# Editing a minibinder against a bacterial Fe-S oxidoreductase

The starting design was an 83-residue minibinder with three helices and two strands, set against a bacterial Fe-S oxidoreductase. All structures and outcomes here were computed, and none was tested by experiment.

Target: MTLNDNPCLTCPDTCCGIPGKFSLRLTKDEFEKFFKDCQQDLLVREENKVVMIFSKEGKGCPNLEKKGCRIYRDRPIDCRLYPYQMLPLYETKDKVKILLYIKPECVENRIFNIPENEAMTLVEDFGRKVYGNKKIIVQVFEDNFFIKLRNKIETLFIKFCQKLGIEL

Starting design: MNLKDFDYKEIVKEYVDFGEEELGITDMTPDEIFLNFLKFIMSEDDAKKLLKAIKTEDFDELEIDIYIPTENGVKKYHVRYKR

Predicted structure:
């Protein structure tokens, strides 16, 4: 494989470069290897073994250069999943459920089209690296579930702001 | 606005019902389900602080960070609340 086969170079919707579209769920090792030295350009939220990173306003991914992603060959699992996205949904003593979903517009562009079973394998690998011996349950969702979940989280934020007297 | 203006039990119930019915969450208590939702927008440590404050109302101060996605990126709000 060559860098010329990188479909991100021709994608009109370059999520890594667009502020507000960049967010990743990383293993601790992935964060240490590729993002720790540039974390000043990121919002970082660490929960146990999962490191979540987000773009700051006005910024894209710090590993994106004019010639493309400088770490493309060794991309984190969440980047290799594209156009699928994963969301760890909940964790119990014995298991973790991780949602796997795809943005419809990415499928219509036909720039990326990894098989669903390949995406599930990547999520299972992420789950084993983060959650160890727990049972990894991957649930595929193909409709507007992400929008429904996002709306519920935004409503929670609004209710807490009202409760705490934070101006909206 | 103050804490007495909201019915904590109704808010918690709403999110627990969503977790069980829409997300299929099982094997978790109502508090654990609600904690799971808080963790989408704050750290686990901050979520535990907030849940405890909501349930007991036995706190002098609350200092947490909240992360909210926007169209232009994720905004971090540093919230300080003092009784």
């Amino acid at each position: 494989m060559t860098l010329n086969d990188n479909p991100c170079l021709t994608c009109p919707d370059t999520c890594c470069g667009i502020p507000g579209k960049f967010s990743l769920r990383l293993t601790k090792d992935e964060f240490e290897k590729f993002f720790k030295d540039c974390q000043q350009d990121l919002l970082v939220r660490e929960e146990n073994k999962v490191v979540m990173i987000f773009s700051k306003e006005g910024k894209g991914c710090p590993n994106l250069e004019k010639k493309g992603c400088r770490i493309y060959r060794d991309r984190p699992i969440d980047c290799r999943l594209y156009p699928y996205q994963m969301l760890p949904l909940y964790e119990t003593k014995d298991k973790v459920k991780i949602l796997l979903y795809i943005k419809p517009e990415c499928v219509e562009n036909r720039i990326f089209n990894i098989p669903e079973n390949e995406a599930m394998t990547l999520v299972e690998d992420f789950g084993r690296k983060v959650y160890g011996n727990k049972k990894i349950i991957v649930q595929v969702f193909e409709d507007n579930f992400f929008i429904k979940l996002r709306n519920k989280i935004e409503t929670l934020f609004i209710k807490f702001c009202q409760k705490l007297g934070i101006e909206l | 606005m103050n804490l007495k203006d909201f019915d904590y039990k109704e808010i918690v119930k709403e999110y627990v019902d969503f977790g069980e019915e829409e997300l299929g969450i099982t094997d978790m208590t109502p508090d654990e389900i609600f904690l799971n939702f808080l963790k989408f927008i704050m750290s686990e440590d901050d979520a535990k602080k907030l849940l405890k404050a909501i349930k007991t109302e036995d706190f002098d101060e609350l200092e947490i960070d909240i992360y909210i996605p926007t169209e232009n990126g994720v905004k971090k709000y540093h919230v300080r609340y003092k009784r």

The binder's first two helices lay against a helical stretch of the target bearing Phe145, Leu149, Ile153, Leu156, Phe157 and Phe160. The loop between those two helices reached target Tyr90, while the binder's second helix and strands met the region around target Arg45.

A script made each mutant from the parent, meaning the best design at that point. Below, residues belong to the binder unless marked as the target's.

## 1. Leu3Asp + Leu23Ile

Leu3, in the opening loop, grazed target Lys163, and Leu23, in the first helix, rested on target Leu89 and Phe145. The mutant was far inferior by the score and was discarded. It had no reliable pose from which to read contacts. Isoleucine branches close to the backbone and may have fitted the helix poorly, but the new charge at position 3 could also have been responsible.

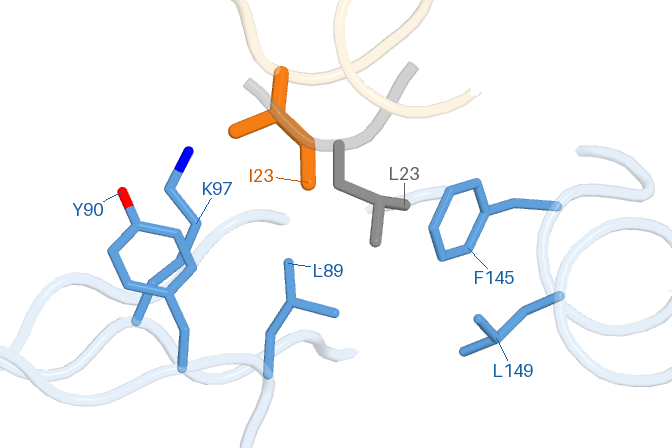
Leu23Ile is laid onto the parent's pose near target Leu89, Tyr90 and Phe145, with the old side chain gray, the new one orange and target residues blue. In every panel, a dashed line is a polar contact in that particular model; the text follows the consensus of the predictions, so the two can differ.

## 2. Asp5Tyr + Leu38Phe + Glu71Tyr + Lys75Val

Leu38, in the second helix, packed against target Leu156. The loop residues Asp5 and Glu71 brushed target Lys163 and target Pro19 and Gly20, respectively, while Lys75, in the second strand, had no lasting partner. These edits were expected to reduce affinity and were dropped. The binder could not be placed with confidence. Crowding at position 38 was one possible cause, though no edit was tested alone.

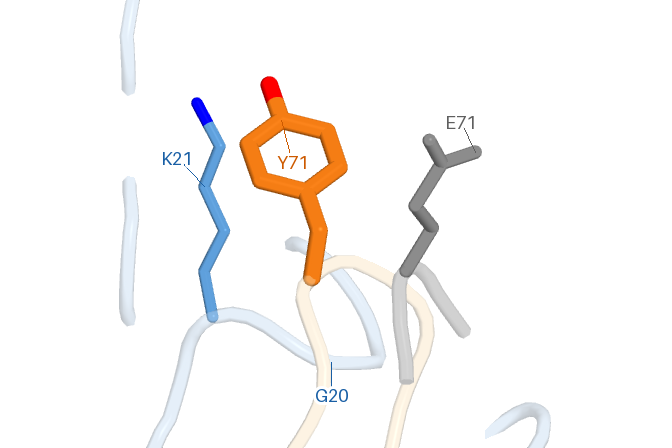
Glu71Tyr is laid onto the parent's pose beside target Gly20 and Lys21.

## 3. Phe18Glu + Met42Glu + Gly73Ser + Val79Trp

Phe18, in the first helix, lay on target Leu149 and Lys152, and Val79, in the second strand, on target Ile166. From their loops, Met42 skimmed target Arg45 and Glu47, and Gly73 skimmed target Pro19, Gly20 and Ser55. By the score, this mutant fell far below the parent, which was retained. No dependable pose emerged. Putting a charge against a leucine is usually costly, making Phe18Glu one suspect, and the bulky tryptophan was another.

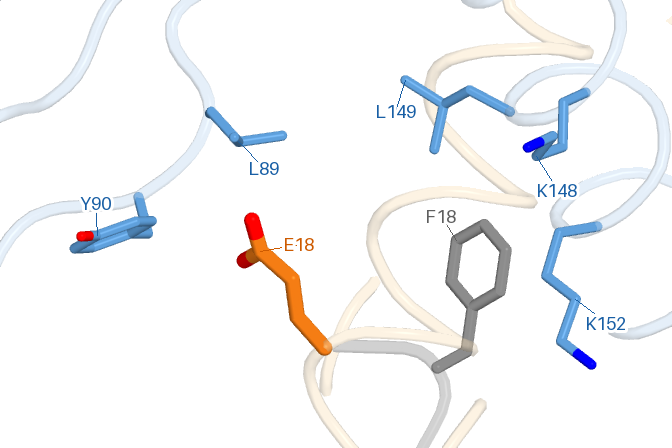
Phe18Glu is superimposed on the parent's pose near target Lys148, Leu149 and Lys152.

## 4. Tyr8Arg + Met42Gln + Ile54Leu + Lys75Leu

Ile54, in the third helix, touched target Phe160, and Met42 lay at the fringe of target Arg45 and Glu47. Neither Tyr8, in the first helix, nor Lys75 held a steady contact. A large reduction in affinity was expected, and the mutant was set aside. Its pose was uncertain, and the few original contacts offered little explanation. The edits may have disturbed the binder's own packing.

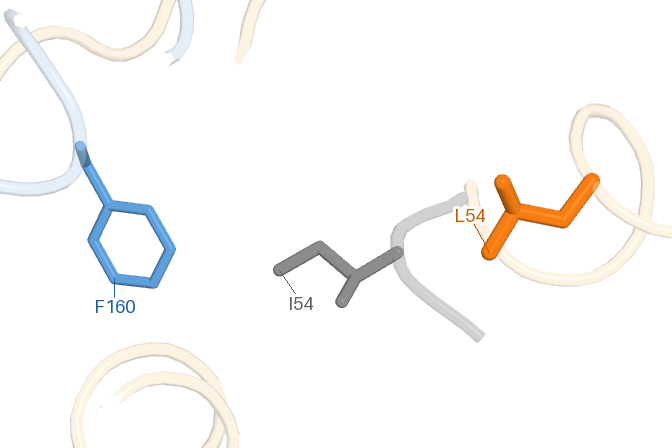
Ile54Leu is superimposed on the parent's pose beside target Phe160.

## 5. Ile11Phe + Tyr67Phe

Ile11, in the first helix, only just reached target Lys159, while Tyr67, in the first strand, leaned on target Arg45. The mutant was superior by the score and became the parent. Phe11 packed against target Leu156, Lys159, Phe160 and Lys163, and Phe67 stayed on target Arg45. The larger ring at position 11 probably helped by covering nonpolar surface, including the hydrocarbon stems of the lysines, although the edits were not separated. Some contacts were lost, including that of Ile54 with target Phe160.

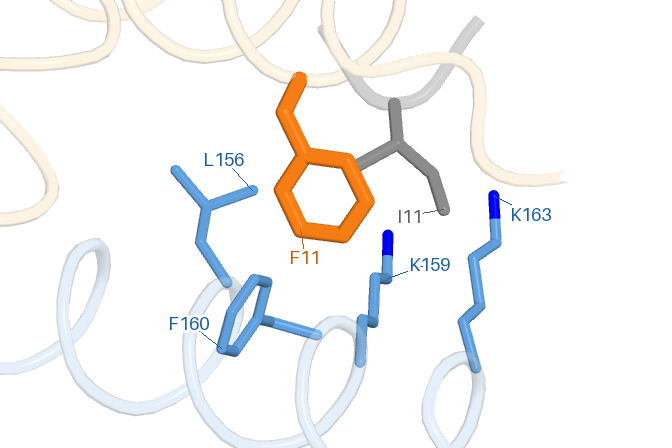
Ile11Phe is shown with target Leu156, Lys159, Phe160 and Lys163.

## 6. Ile41Phe + Tyr77His

In this parent, Ile41 of the second helix met target Phe157, and Tyr77 of the second strand met target Leu168. The pair was expected to enhance affinity, and both edits were carried forward. Phe41 spanned target Ile153 and Phe157, while His77 formed a hydrogen bond to the backbone of target Glu167. Leu23 also gained contacts with target Lys97 and Phe141. Fuller hydrophobic packing, the new hydrogen bond or both could have accounted for the gain.

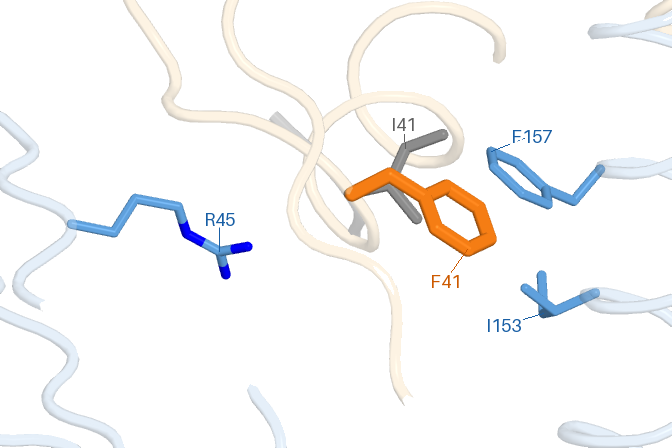
Ile41Phe is shown with target Arg45, Ile153 and Phe157.

## 7. Met28Arg

Met28, in the loop between the first two helices, packed on target Tyr90. This single edit proved inferior by the score and was not kept. Arg28 still reached the tyrosine, but contacts disappeared elsewhere, including a salt bridge from Glu22 to target Lys148. An uncharged side chain may have suited this site better, since several target lysines lay nearby in sequence.

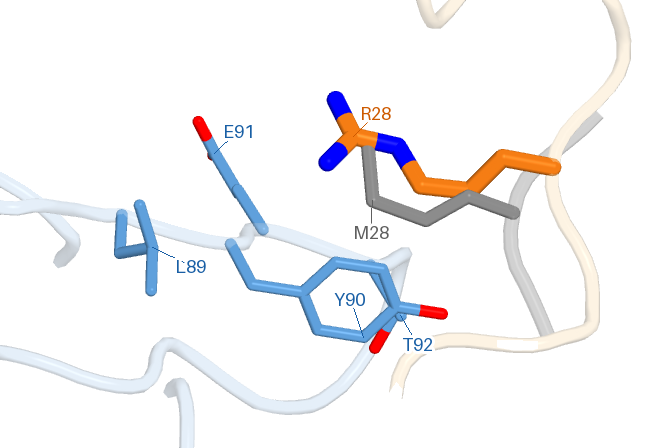
Met28Arg is shown beside target Leu89, Tyr90, Glu91 and Thr92.

## 8. Ser43Asp

Ser43, in the loop before the third helix, made glancing contact with target Arg45, Glu46 and Glu47. Affinity was expected to stay about the same, so the parent stood. Asp43 formed a salt bridge with target Arg45, while the one from Glu22 to target Lys148 was lost. The neighboring target glutamates may also have offset the attraction.

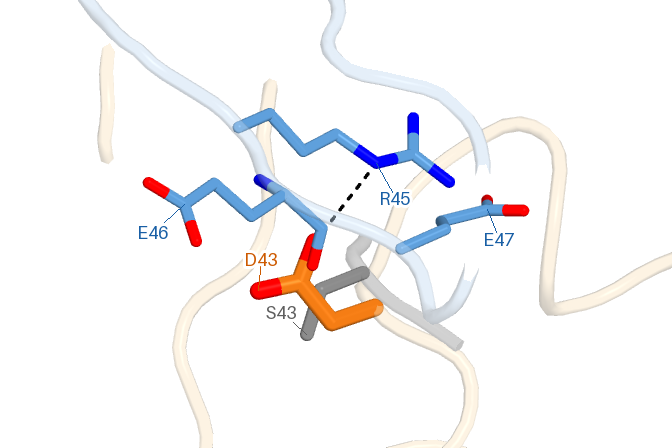
Ser43Asp is shown with target Arg45, Glu46 and Glu47.

## 9. Met42Leu + Glu44Ser

Met42 grazed target Arg45, Glu47 and Phe160. Glu44, in the third helix, pressed against target Glu47, bringing like charges together. The score was essentially unchanged, and neither edit was adopted at this point. Leu42 only brushed target Arg45, whereas Ser44 removed the repulsion and made hydrogen bonds with target Glu46, backbone to backbone, and target Asn48. Losses elsewhere, including a salt bridge from Lys39 to target Glu91, may have cancelled the benefit.

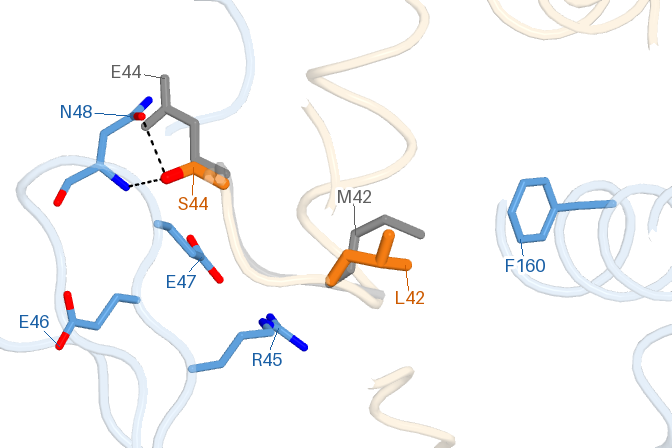
Glu44Ser and Met42Leu are shown with target Arg45, Glu46, Glu47, Asn48 and Phe160.

## 10. Phe67Ser

Phe67 lay against target Arg45 and Phe54. The mutant was comparable to the parent by the score and did not replace it. Ser67 made only faint contact with target Arg45. The ring's packing evidently contributed little overall, or small adjustments elsewhere made up for it.

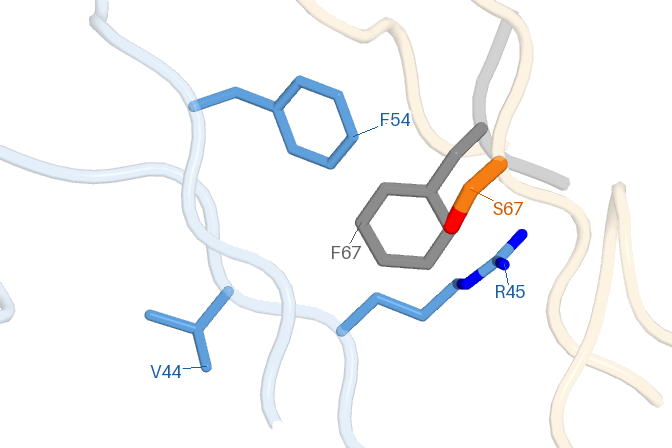
Phe67Ser is shown with target Val44, Arg45 and Phe54.

## 11. Phe40Leu + Glu44Ser + Thr70Ser + Asn72Lys

Phe40, in the second helix, packed on target Leu87, Leu89 and Ile153, and Glu44 still faced target Glu47. In the loop between the strands, Thr70 had no regular partner and Asn72 grazed target Gly20. Together the edits were expected to enhance affinity, and this mutant became the parent.

Leu40 kept target Ile153 and made a backbone hydrogen bond to target Arg45. Ser44 again bonded with target Glu46 and Asn48, Ser70 stayed clear of the target, and Lys72 lightly touched target Pro19, Gly20 and Glu57. Because Ser44 had brought no net gain alongside Leu42, the benefit may have depended on its new companions.

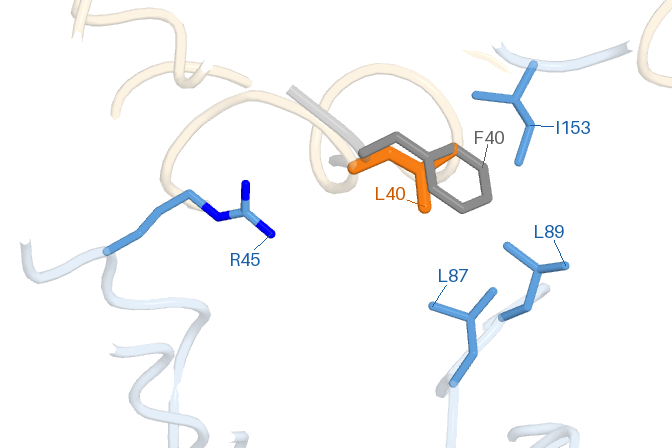
Phe40Leu is shown with target Arg45, Leu87, Leu89 and Ile153.

## 12. Phe59Tyr

Phe59, in a loop, made no persistent contact with the target. Adding a hydroxyl gave a mutant superior by the score, and it took over as parent. Tyr59 also stayed away from the target, although Phe6 gained packing on target Phe160. The contacts did not explain the result directly, and an effect on the binder's own shape was possible.

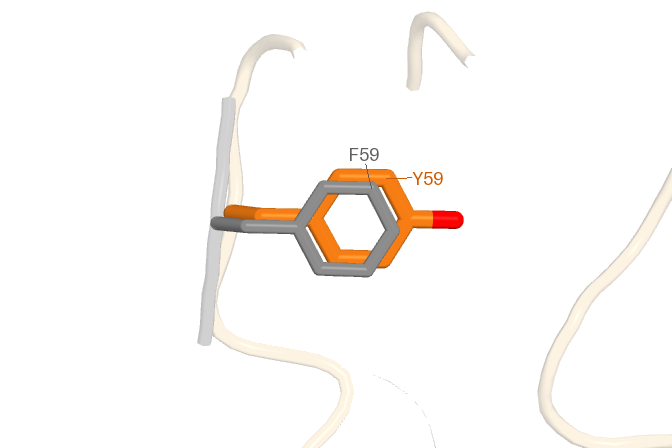
Phe59Tyr is shown with no target residue close enough to be drawn.

## 13. Asn36Tyr + Phe41Thr

Asn36, in the second helix, hydrogen-bonded to the backbone of target Tyr90 and Glu91, while Phe41 covered target Ile153 and Phe157. The mutant was expected to have reduced affinity and was discarded. Tyr36 packed on target Leu89 and Tyr90 without those hydrogen bonds, and the smaller Thr41 retained only target Phe157. Either loss could have mattered.

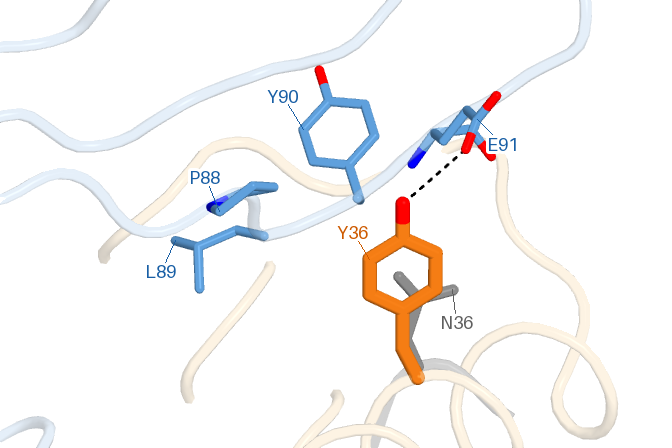
Asn36Tyr is shown with target Pro88, Leu89, Tyr90 and Glu91.

## 14. Lys76Trp

Lys76, in the second strand, rested against target Leu43. By the score, the tryptophan mutant was inferior, and the lysine stayed. Trp76 packed on target Arg45 instead, while Tyr15 and Leu23 lost target Tyr90 and Phe37 lost target Phe160. The bulky ring may have shifted the binder's seating.

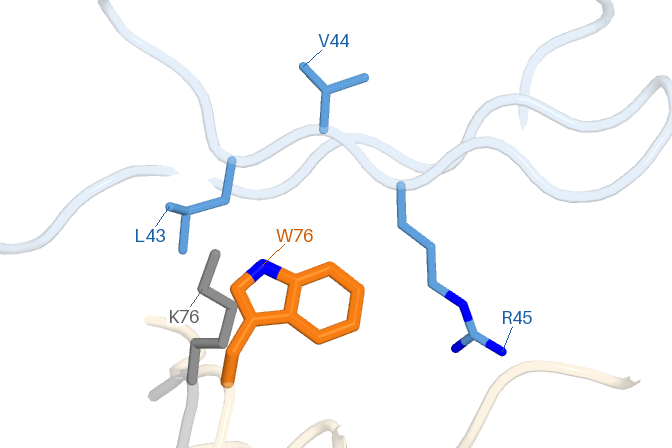
Lys76Trp is shown with target Leu43, Val44 and Arg45.

## 15. Glu14Ile + Glu32Asn

Glu14, in the first helix, packed on target Leu156 and formed a salt bridge with target Lys159. Glu32, in the second helix, just reached target Lys93. These edits were expected to reduce affinity greatly and were not kept. Ile14 preserved the packing but not the salt bridge, and Asn32 had no steady partner. Removing two negative charges near target lysines probably weakened the electrostatic match, though their separate effects were unknown.

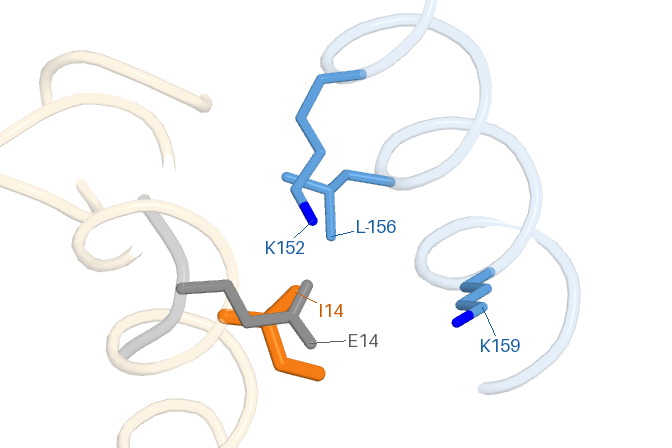
Glu14Ile is shown with target Lys152, Leu156 and Lys159.

## 16. Phe41Gln + Lys72Asn

Phe41 lay on target Ile153 and Phe157, and in this parent Lys72 formed a salt bridge with target Glu57. The mutant was far inferior by the score, leaving the parent in place. Gln41 touched the same residues but presented a polar amide to a hydrophobic surface, and Asn72 touched target Glu57 without pairing charges. Both edits plausibly hurt. As in mutants 13 to 15, Tyr15 and Leu23 lost target Tyr90, so that loss was not specific to these edits.

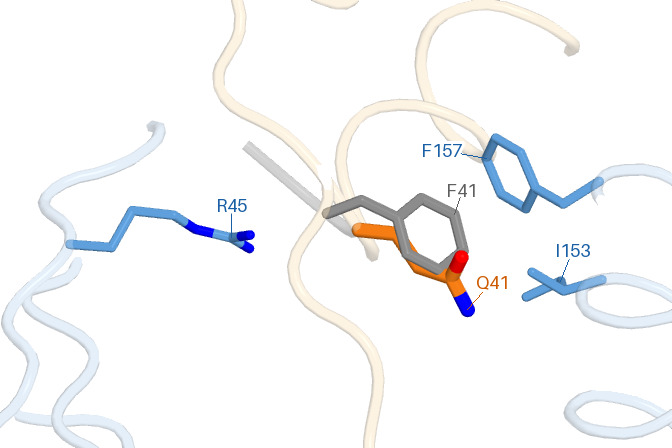
Phe41Gln is shown with target Arg45, Ile153 and Phe157.

## The final design

Mutant 12 was the best overall. It had a confidently predicted interface and was far superior to the starting design by the score. It carried Ile11Phe + Phe40Leu + Ile41Phe + Glu44Ser + Phe59Tyr + Tyr67Phe + Thr70Ser + Asn72Lys + Tyr77His.

Final design: MNLKDFDYKEFVKEYVDFGEEELGITDMTPDEIFLNFLKLFMSSDDAKKLLKAIKTEDYDELEIDIFIPSEKGVKKHHVRYKR

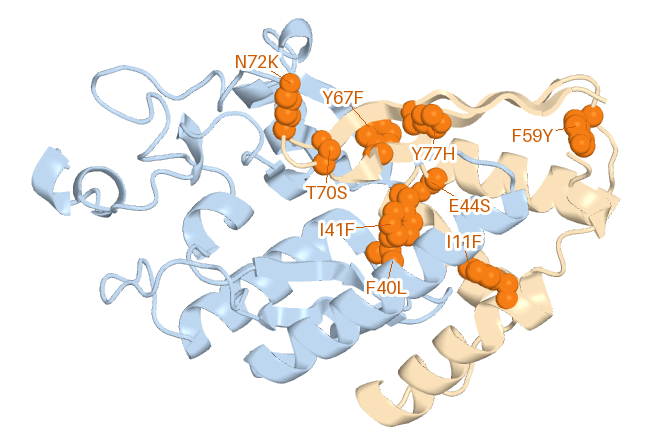
The final complex is shown with the target pale blue, the binder pale orange and the side chains that differ from the start as orange spheres.

## What this target wants from a binder

The predictions favored broad hydrophobic coverage of the target's helical face from Phe145 to Phe160. Phenylalanines at binder positions 11, 18, 37 and 41 supplied much of it, supported by Leu23, Leu38 and Leu40. Near target Tyr90, the favored design kept the uncharged Met28 and the hydrogen-bonding Asn36.

Around this core, the predictions favored complementary polar groups: Glu14 for target Lys159, Glu22 for target Lys148, Asp27 for target Lys95, Lys72 for target Glu57, and a small neutral serine at position 44 beside target Glu47 and Asn48. Away from the interface, tyrosine was preferred to phenylalanine at position 59. A ring at position 67 appeared dispensable, and an added salt bridge at position 43 brought no net gain.

The clearest things to avoid were arginine at position 28 and tryptophan at position 76, each tested alone. With less certainty, because the edits came in groups, the predictions also disfavored polar side chains at positions 18 and 41 and the loss of the polar partners at positions 14, 36 and 72.